Client: The target is a bacterial DUF2267 domain-containing protein, or possibly one domain of it: MTKDEFLARVEKAGALPSRTEAERRAKAVVSALARMLPDSESRRHFAAQLPGFLKAHLLAERPRHLKMTGDAFLQHIGRALDAHAPEAQRTLRAVYGVLRQAVPGGAADFEAHVPKHIAALLGR

The starting design is a 63-residue minibinder: SLKELLKKIEKDDDALAAFLQFVNERNGDYPGYAAELYEDYEDGKASDEFVSELEAFEEYISQ

Modelled complex:
């Protein structure tokens, strides 16, 4: 999947106002997901499967295996997106939904490494 | 040398991750800063800030 196709799908799925906003939001979501990973091996494995324009945004974050409630996680995403929790969740599901389409094996592996209450917020 | 370090960063994702994390930890305020500096470098637009951070990282890893 090309960068242009990825962002077009994110823009449509999230009902976003522009391609520029789709890109900004995709980068913010990926950075937030990086913090949920348990270690550098899981981060490296996931980064290797990402579209290239998202790879540096994942790699720049330390894996922290953050212990957050679902609400705290959505507030964290919302701060990065300048959005309230419902819009934050809609955007998270839009970006992650397109990631599942682009890299389904990597997405399944990521979901196995995060707490179940966070994985539930990714949609499906 | 900076040349050798940059070549390693371009080839090795663990080296790239270490550099990006170093830059972000030094700068604190914007989580996308390091990644955007590197994207600009990859686009042929290396900034003075990028070179400065690369030099600081080389010094850091040599201690």
């Amino acid at each position: 999947m090309t960068k242009d196709e990825f962002l077009a799908r994110v823009e449509k799925a999230g009902a976003l106002p522009s391609r520029t906003e789709a890109e900004r939001r995709a980068k913010a979501v990926v950075s937030a997901l990086a913090r949920m990973l348990p270690d550098s091996e899981s981060r490296r494995h996931f980064a290797a499967q990402l579209p290239g324009f998202l790879k540096a945004h994942l790699l720049a974050e330390r894996p922290r295996h953050l212990k957050m409630t679902g609400d705290a996680f959505l507030q964290h995403i919302g701060r990065a997106l300048d959005a309230h929790a419902p819009e934050a969740q809609r955007t998270l599901r839009a970006v992650y939904g397109v990631l599942r389409q682009a890299v389904p094996g990597g997405a399944a592996d990521f979901e196995a490494h995060v707490p179940k209450h966070i994985a539930a917020l990714l949609g499906r | 040398s900076l040349k050798e370090l940059l070549k390693k960063i371009e080839k090795d994702d663990d080296a790239l991750a270490a550099f990006l994390q170093f830059v972000n930890e030094r700068n604190g305020d914007y989580p996308g800063y390091a990644a955007e500096l590197y994207e600009d470098y990859e686009d042929g637009k290396a900034s003075d800030e990028f070179v400065s951070e690369l030099e600081a990282f080389e010094e850091y890893i040599s201690q």

What is the site like?

Consultant: All structures and effects on binding here are computed, not measured. The site is mostly helical, with a nonpolar patch at target Ala56, Leu59 and Ala60 amid basic residues. The binder's second helix lays Leu16, Ala17 and Leu20 on that patch, while its Asp13, Asp14 and Glu25 pair with target Lys55, Arg44 and Arg62. Its third helix reaches target Lys27, Ala56 and His57.

Client: What does the binder swap A17I do in the second helix?

Consultant: Predicted affinity decreases. Ala17 rests against target Leu59, and with isoleucine no reliable complex emerges, perhaps because the branched side chain needs more room.

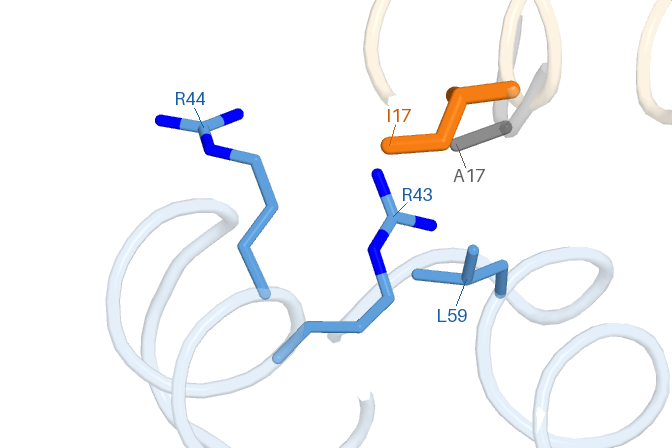
A17I, with the old side chain gray, the new one orange, and target Arg43, Arg44 and Leu59 blue. Only one of the repeated predictions is pictured each time, with dashes for its possible hydrogen bonds; some don't hold up in repeat predictions, and the text doesn't count them.

Client: And A35L, in the third helix?

Consultant: It ranks far lower. Alanine's methyl group nestles against target Ala56 and His57, whereas the leucine variant cannot be placed with confidence. That suggests a tight fit.

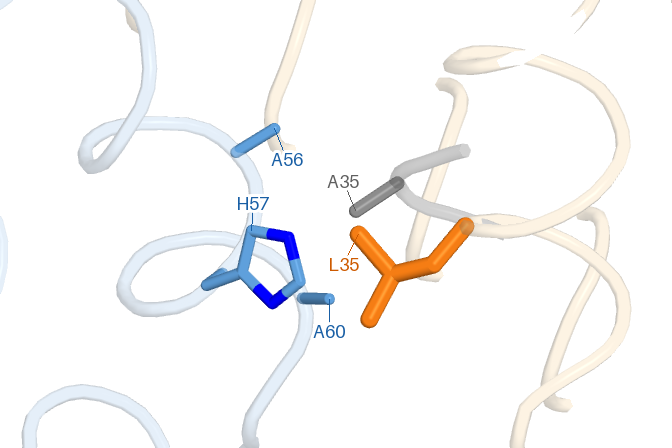
A35L beside target Ala56, His57 and Ala60.

Client: What about D13M, in the second helix?

Consultant: Predicted affinity increases, and this becomes the baseline. Asp13 lies against target Lys55 and Leu59, forming a salt bridge with the lysine. Methionine instead meets target Arg44, Ala47 and Ala48, and covering that nonpolar surface probably outweighs the lost charge pair.

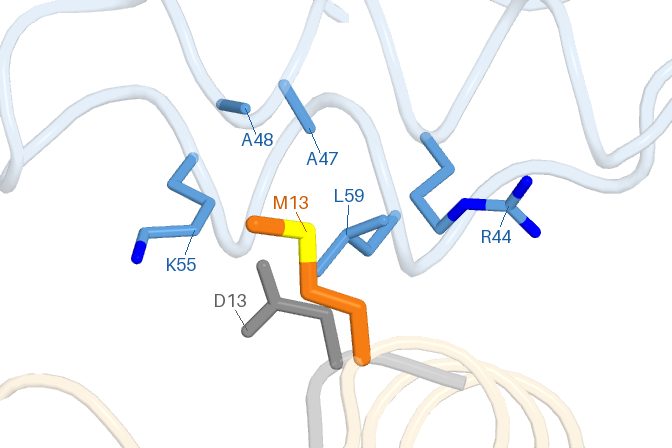
D13M among target Arg44, Ala47, Ala48, Lys55 and Leu59.

Client: How does the loop swap P31V fare?

Consultant: It ranks higher and is carried forward. Proline only grazes target Glu61, and valine merely brushes target Ser31, Arg35 and Glu61, which explains little. The effect may be indirect, since binder Glu36 gains a salt bridge to target Lys27, plus a hydrogen bond and packing with target His57.

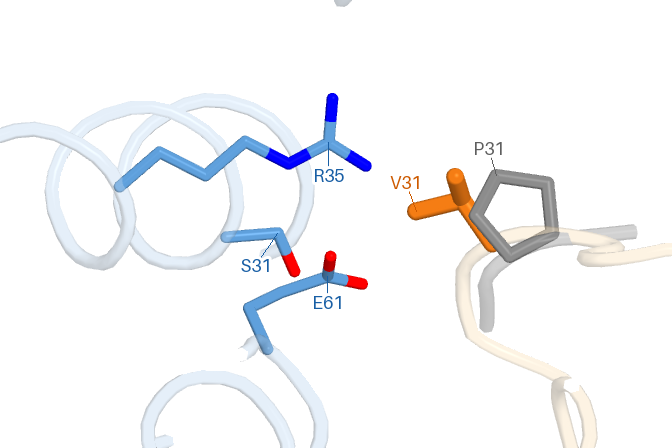
P31V near target Ser31, Arg35 and Glu61.

Client: Suppose D14A and E36P come together?

Consultant: That variant is expected to be a much weaker binder. Ala14 touches target Arg44 without the salt bridge, Pro36 loses glutamate's hold on target Lys27 and His57, and the binder shifts. Proline may also disturb the third helix, but neither swap can be singled out.

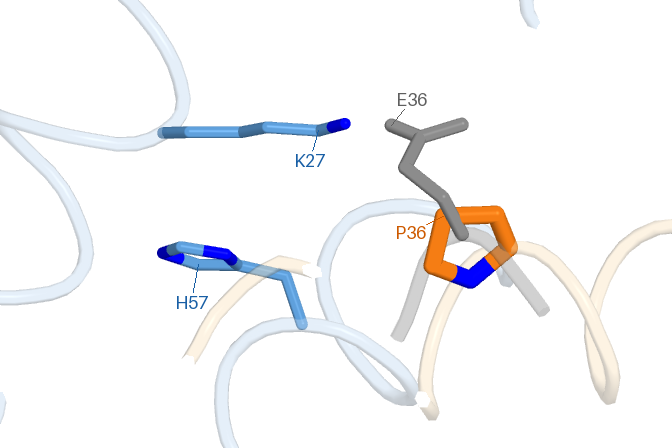
E36P with target Lys27 and His57.

Client: What of Q21Y with N24M, both in the second helix?

Consultant: Predicted affinity decreases sharply. In the baseline, Gln21 lies against target Ala60 and hydrogen-bonds to target Arg62, while Asn24 skims target Ala60 and Glu61. The variant has no dependable binding geometry, possibly owing to added bulk at either position.

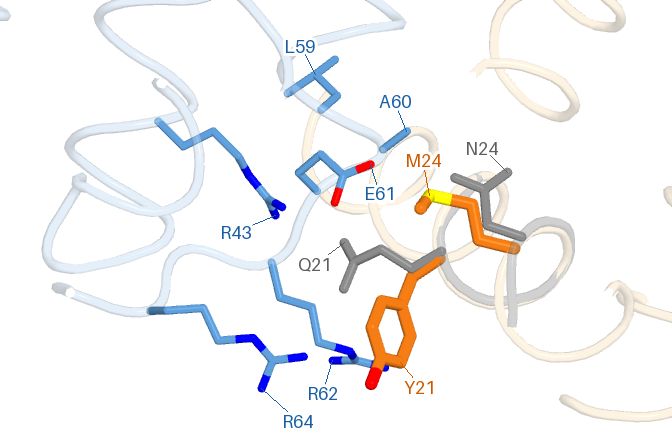
Q21Y and N24M overlaid on the earlier design's pose, near target Ala60, Glu61 and Arg62.

Client: And Q21H with the third-helix swap E39N?

Consultant: The pair outperforms the baseline in silico and replaces it. His21 stays against target Ala60 and Arg62, but its hydrogen bond goes to the backbone of target Leu59. Glu39 pairs with target Lys3 and Lys27 yet sits near the like-charged target Glu23; Asn39 instead hydrogen-bonds to the backbone of target Phe53. Backbone bonds and reduced repulsion may both help, though this variant cannot separate the swaps.

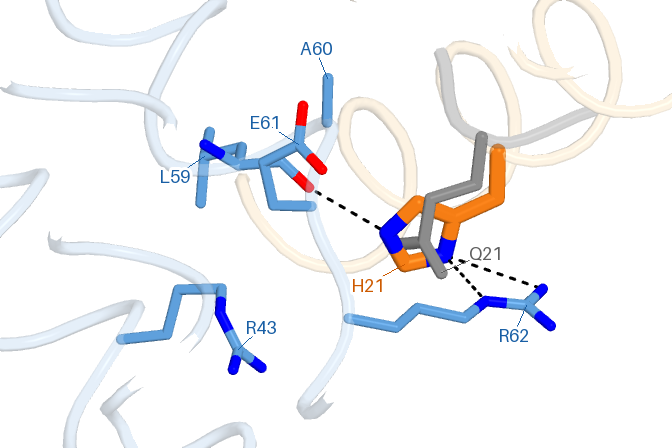
Q21H beside target Leu59, Ala60 and Arg62.

Client: What happens with E36L?

Consultant: It is predicted to be severely damaging. Leucine cannot supply glutamate's salt bridge to target Lys27 or its hydrogen bond to target His57, which likely explains why no convincing complex appears.

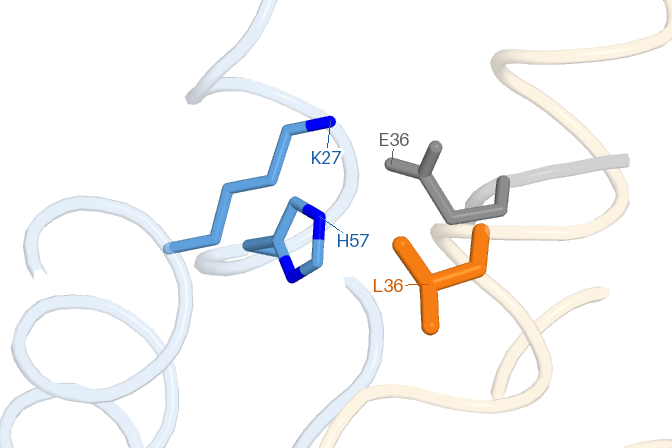
E36L with target Lys27 and His57.

Client: How about A35T?

Consultant: It underperforms badly in silico. Alanine's fit against target Ala56 and His57 gives way to an uncertain placement. Even threonine seems too large, and its branching also suits helices less well.

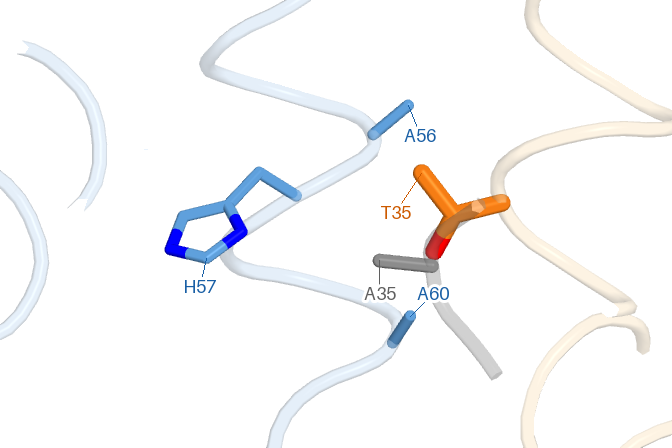
A35T beside target Ala56, His57 and Ala60.

Client: Where does N39Q rank?

Consultant: Far lower. Glutamine touches target Phe53 but loses asparagine's hydrogen bond to that residue's backbone. The extra methylene presumably carries the amide out of position.

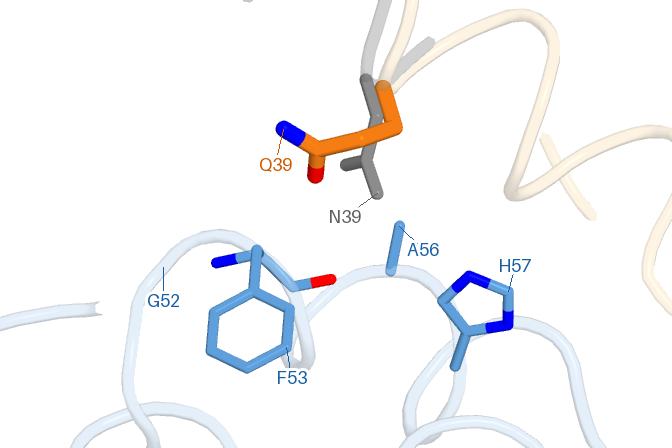
N39Q near target Gly52, Phe53, Ala56 and His57.

Client: What if V31P and N39E restore two starting residues?

Consultant: A weaker binder is expected. Pro31 makes no lasting contact, and Glu39 trades the backbone bond for salt bridges to target Lys3 and Lys27, again close to target Glu23. Binder Glu36 also loses its hydrogen bond to target His57, which now bonds to Glu39, so the binder's two glutamates may compete.

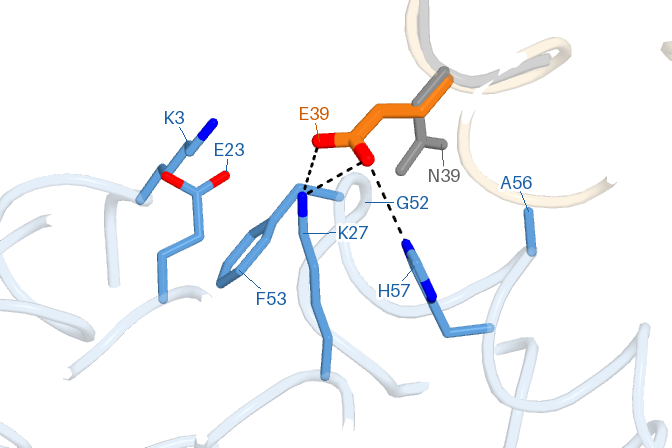
N39E among target Lys3, Glu23, Lys27, Phe53 and His57.

Client: And V31P alone?

Consultant: It is predicted to be tolerated, ranking about level, and the baseline keeps Val31. Valine's faint contacts vanish, while binder His21 gains a hydrogen bond to the backbone of target Ala60. Valine thus seems dispensable in this setting, which points to N39E as the previous variant's liability.

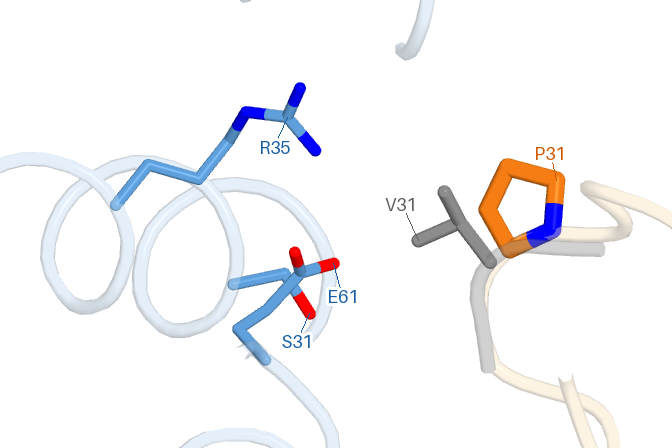
V31P near target Ser31, Arg35 and Glu61.

Client: What do D14N and E25R do together in the second helix?

Consultant: Predicted affinity is essentially unchanged, and the baseline stays. Both salt bridges go: Asn14 hardly reaches target Arg44, and Arg25 puts a positive charge near target Arg62. Those charge pairs apparently add little, as is common when water competes for them.

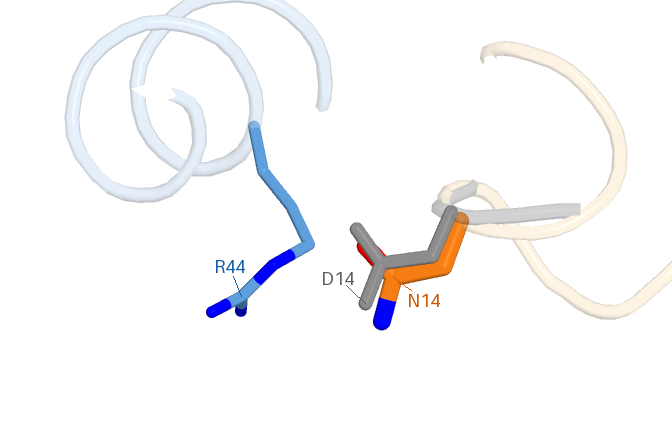
D14N with target Arg44.

Client: How does A35L do on the present baseline?

Consultant: Again it ranks far lower. With leucine replacing the methyl against target Ala56 and His57, no trustworthy arrangement is found, so the swaps adopted since seem to open no room.

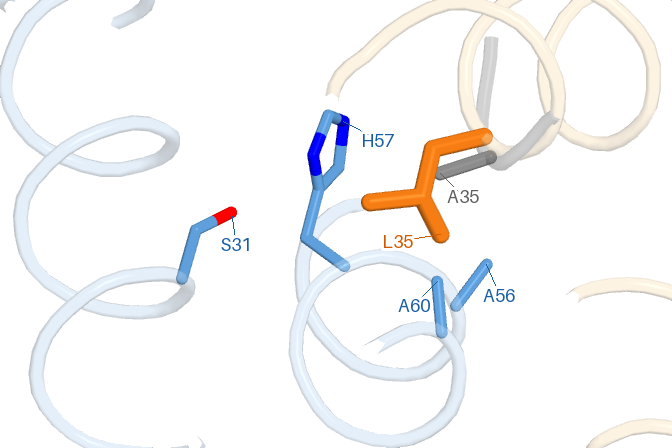
A35L overlaid on the earlier design's pose, near target Ser31, Ala56, His57 and Ala60.

Client: What about L20V with E36K?

Consultant: The combination is predicted to be highly damaging, and its docking is uncertain. Leu20 spans target Ala56, Leu59 and Ala60, which the shorter valine may not manage. Lys36 reverses the charge that pairs with target Lys27. Either or both could be responsible.

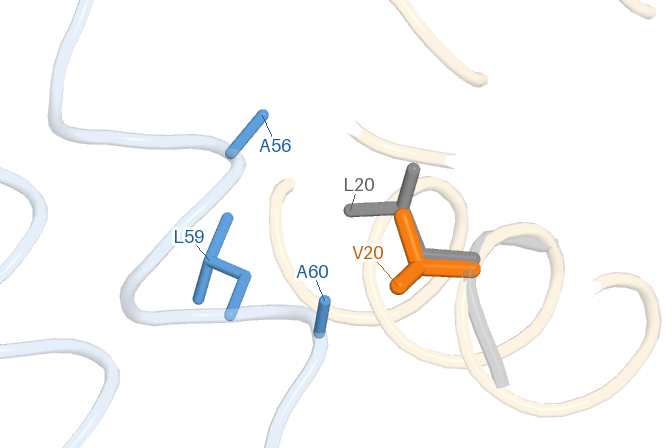
L20V overlaid on the earlier design's pose, beside target Ala56, Leu59 and Ala60.

Client: And D14Y?

Consultant: Predicted affinity decreases steeply. Asp14 pairs with target Arg44, while the tyrosine variant has no well-defined position. Since asparagine gives up that salt bridge without evident cost, the bulky ring is the likelier problem.

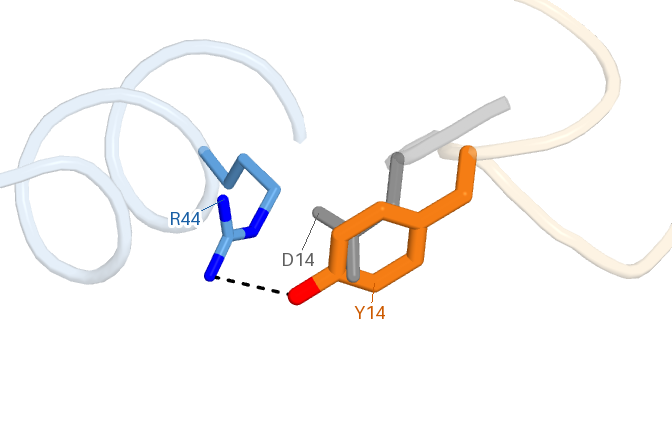
D14Y with target Arg44.

Client: How do A17Y and A35Q fare together?

Consultant: They underperform by a wide margin in silico. In the baseline, Ala17 just brushes target Leu59, and Ala35 fits against target Ala56 and His57. Enlarging both leaves no credible complex, consistent with crowding and with the single swaps at each position.

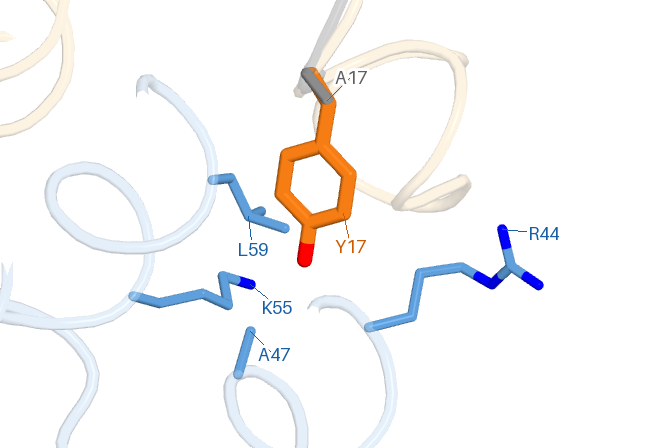
A17Y overlaid on the earlier design's pose, near target Arg44, Ala47, Lys55 and Leu59.

Client: Which design is best overall?

Consultant: The one carrying D13M, Q21H, P31V and E39N, which ranks far higher than the start and has a confidently predicted interface: SLKELLKKIEKDMDALAAFLHFVNERNGDYVGYAAELYNDYEDGKASDEFVSELEAFEEYISQ

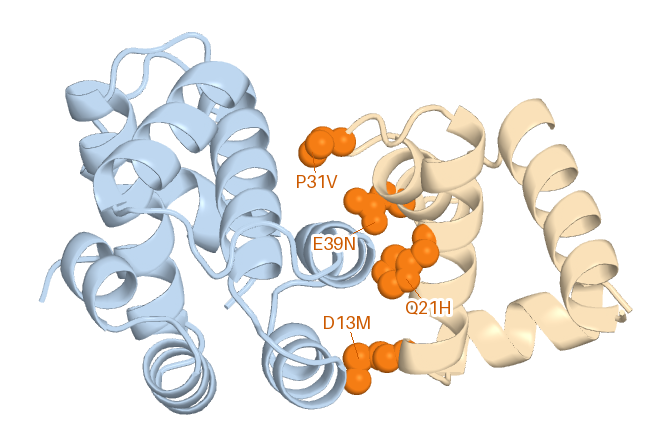
The final complex, with the target pale blue, the binder pale orange, and side chains that differ from the start as orange spheres.

Client: So what does this target want from a binder?

Consultant: The predictions favor a nonpolar face on the second helix, with binder Met13 reaching target Ala47 and Ala48, and binder Leu16 and Leu20 covering target Leu59. Around it they favor precisely placed polar groups: Glu36 for target Lys27 and His57, and the short amide of Asn39 for the backbone of target Phe53. Binder His21 bonds to the backbone of target Leu59, though its separate contribution is unknown.

Binder positions 17 and especially 35 do best as alanine. The predictions also argue against a bulky ring at 14, losing the acid at 36, or lengthening the side chain at 39. There appears to be more freedom at binder position 31 and in the salt bridges made by binder Asp14 and Glu25.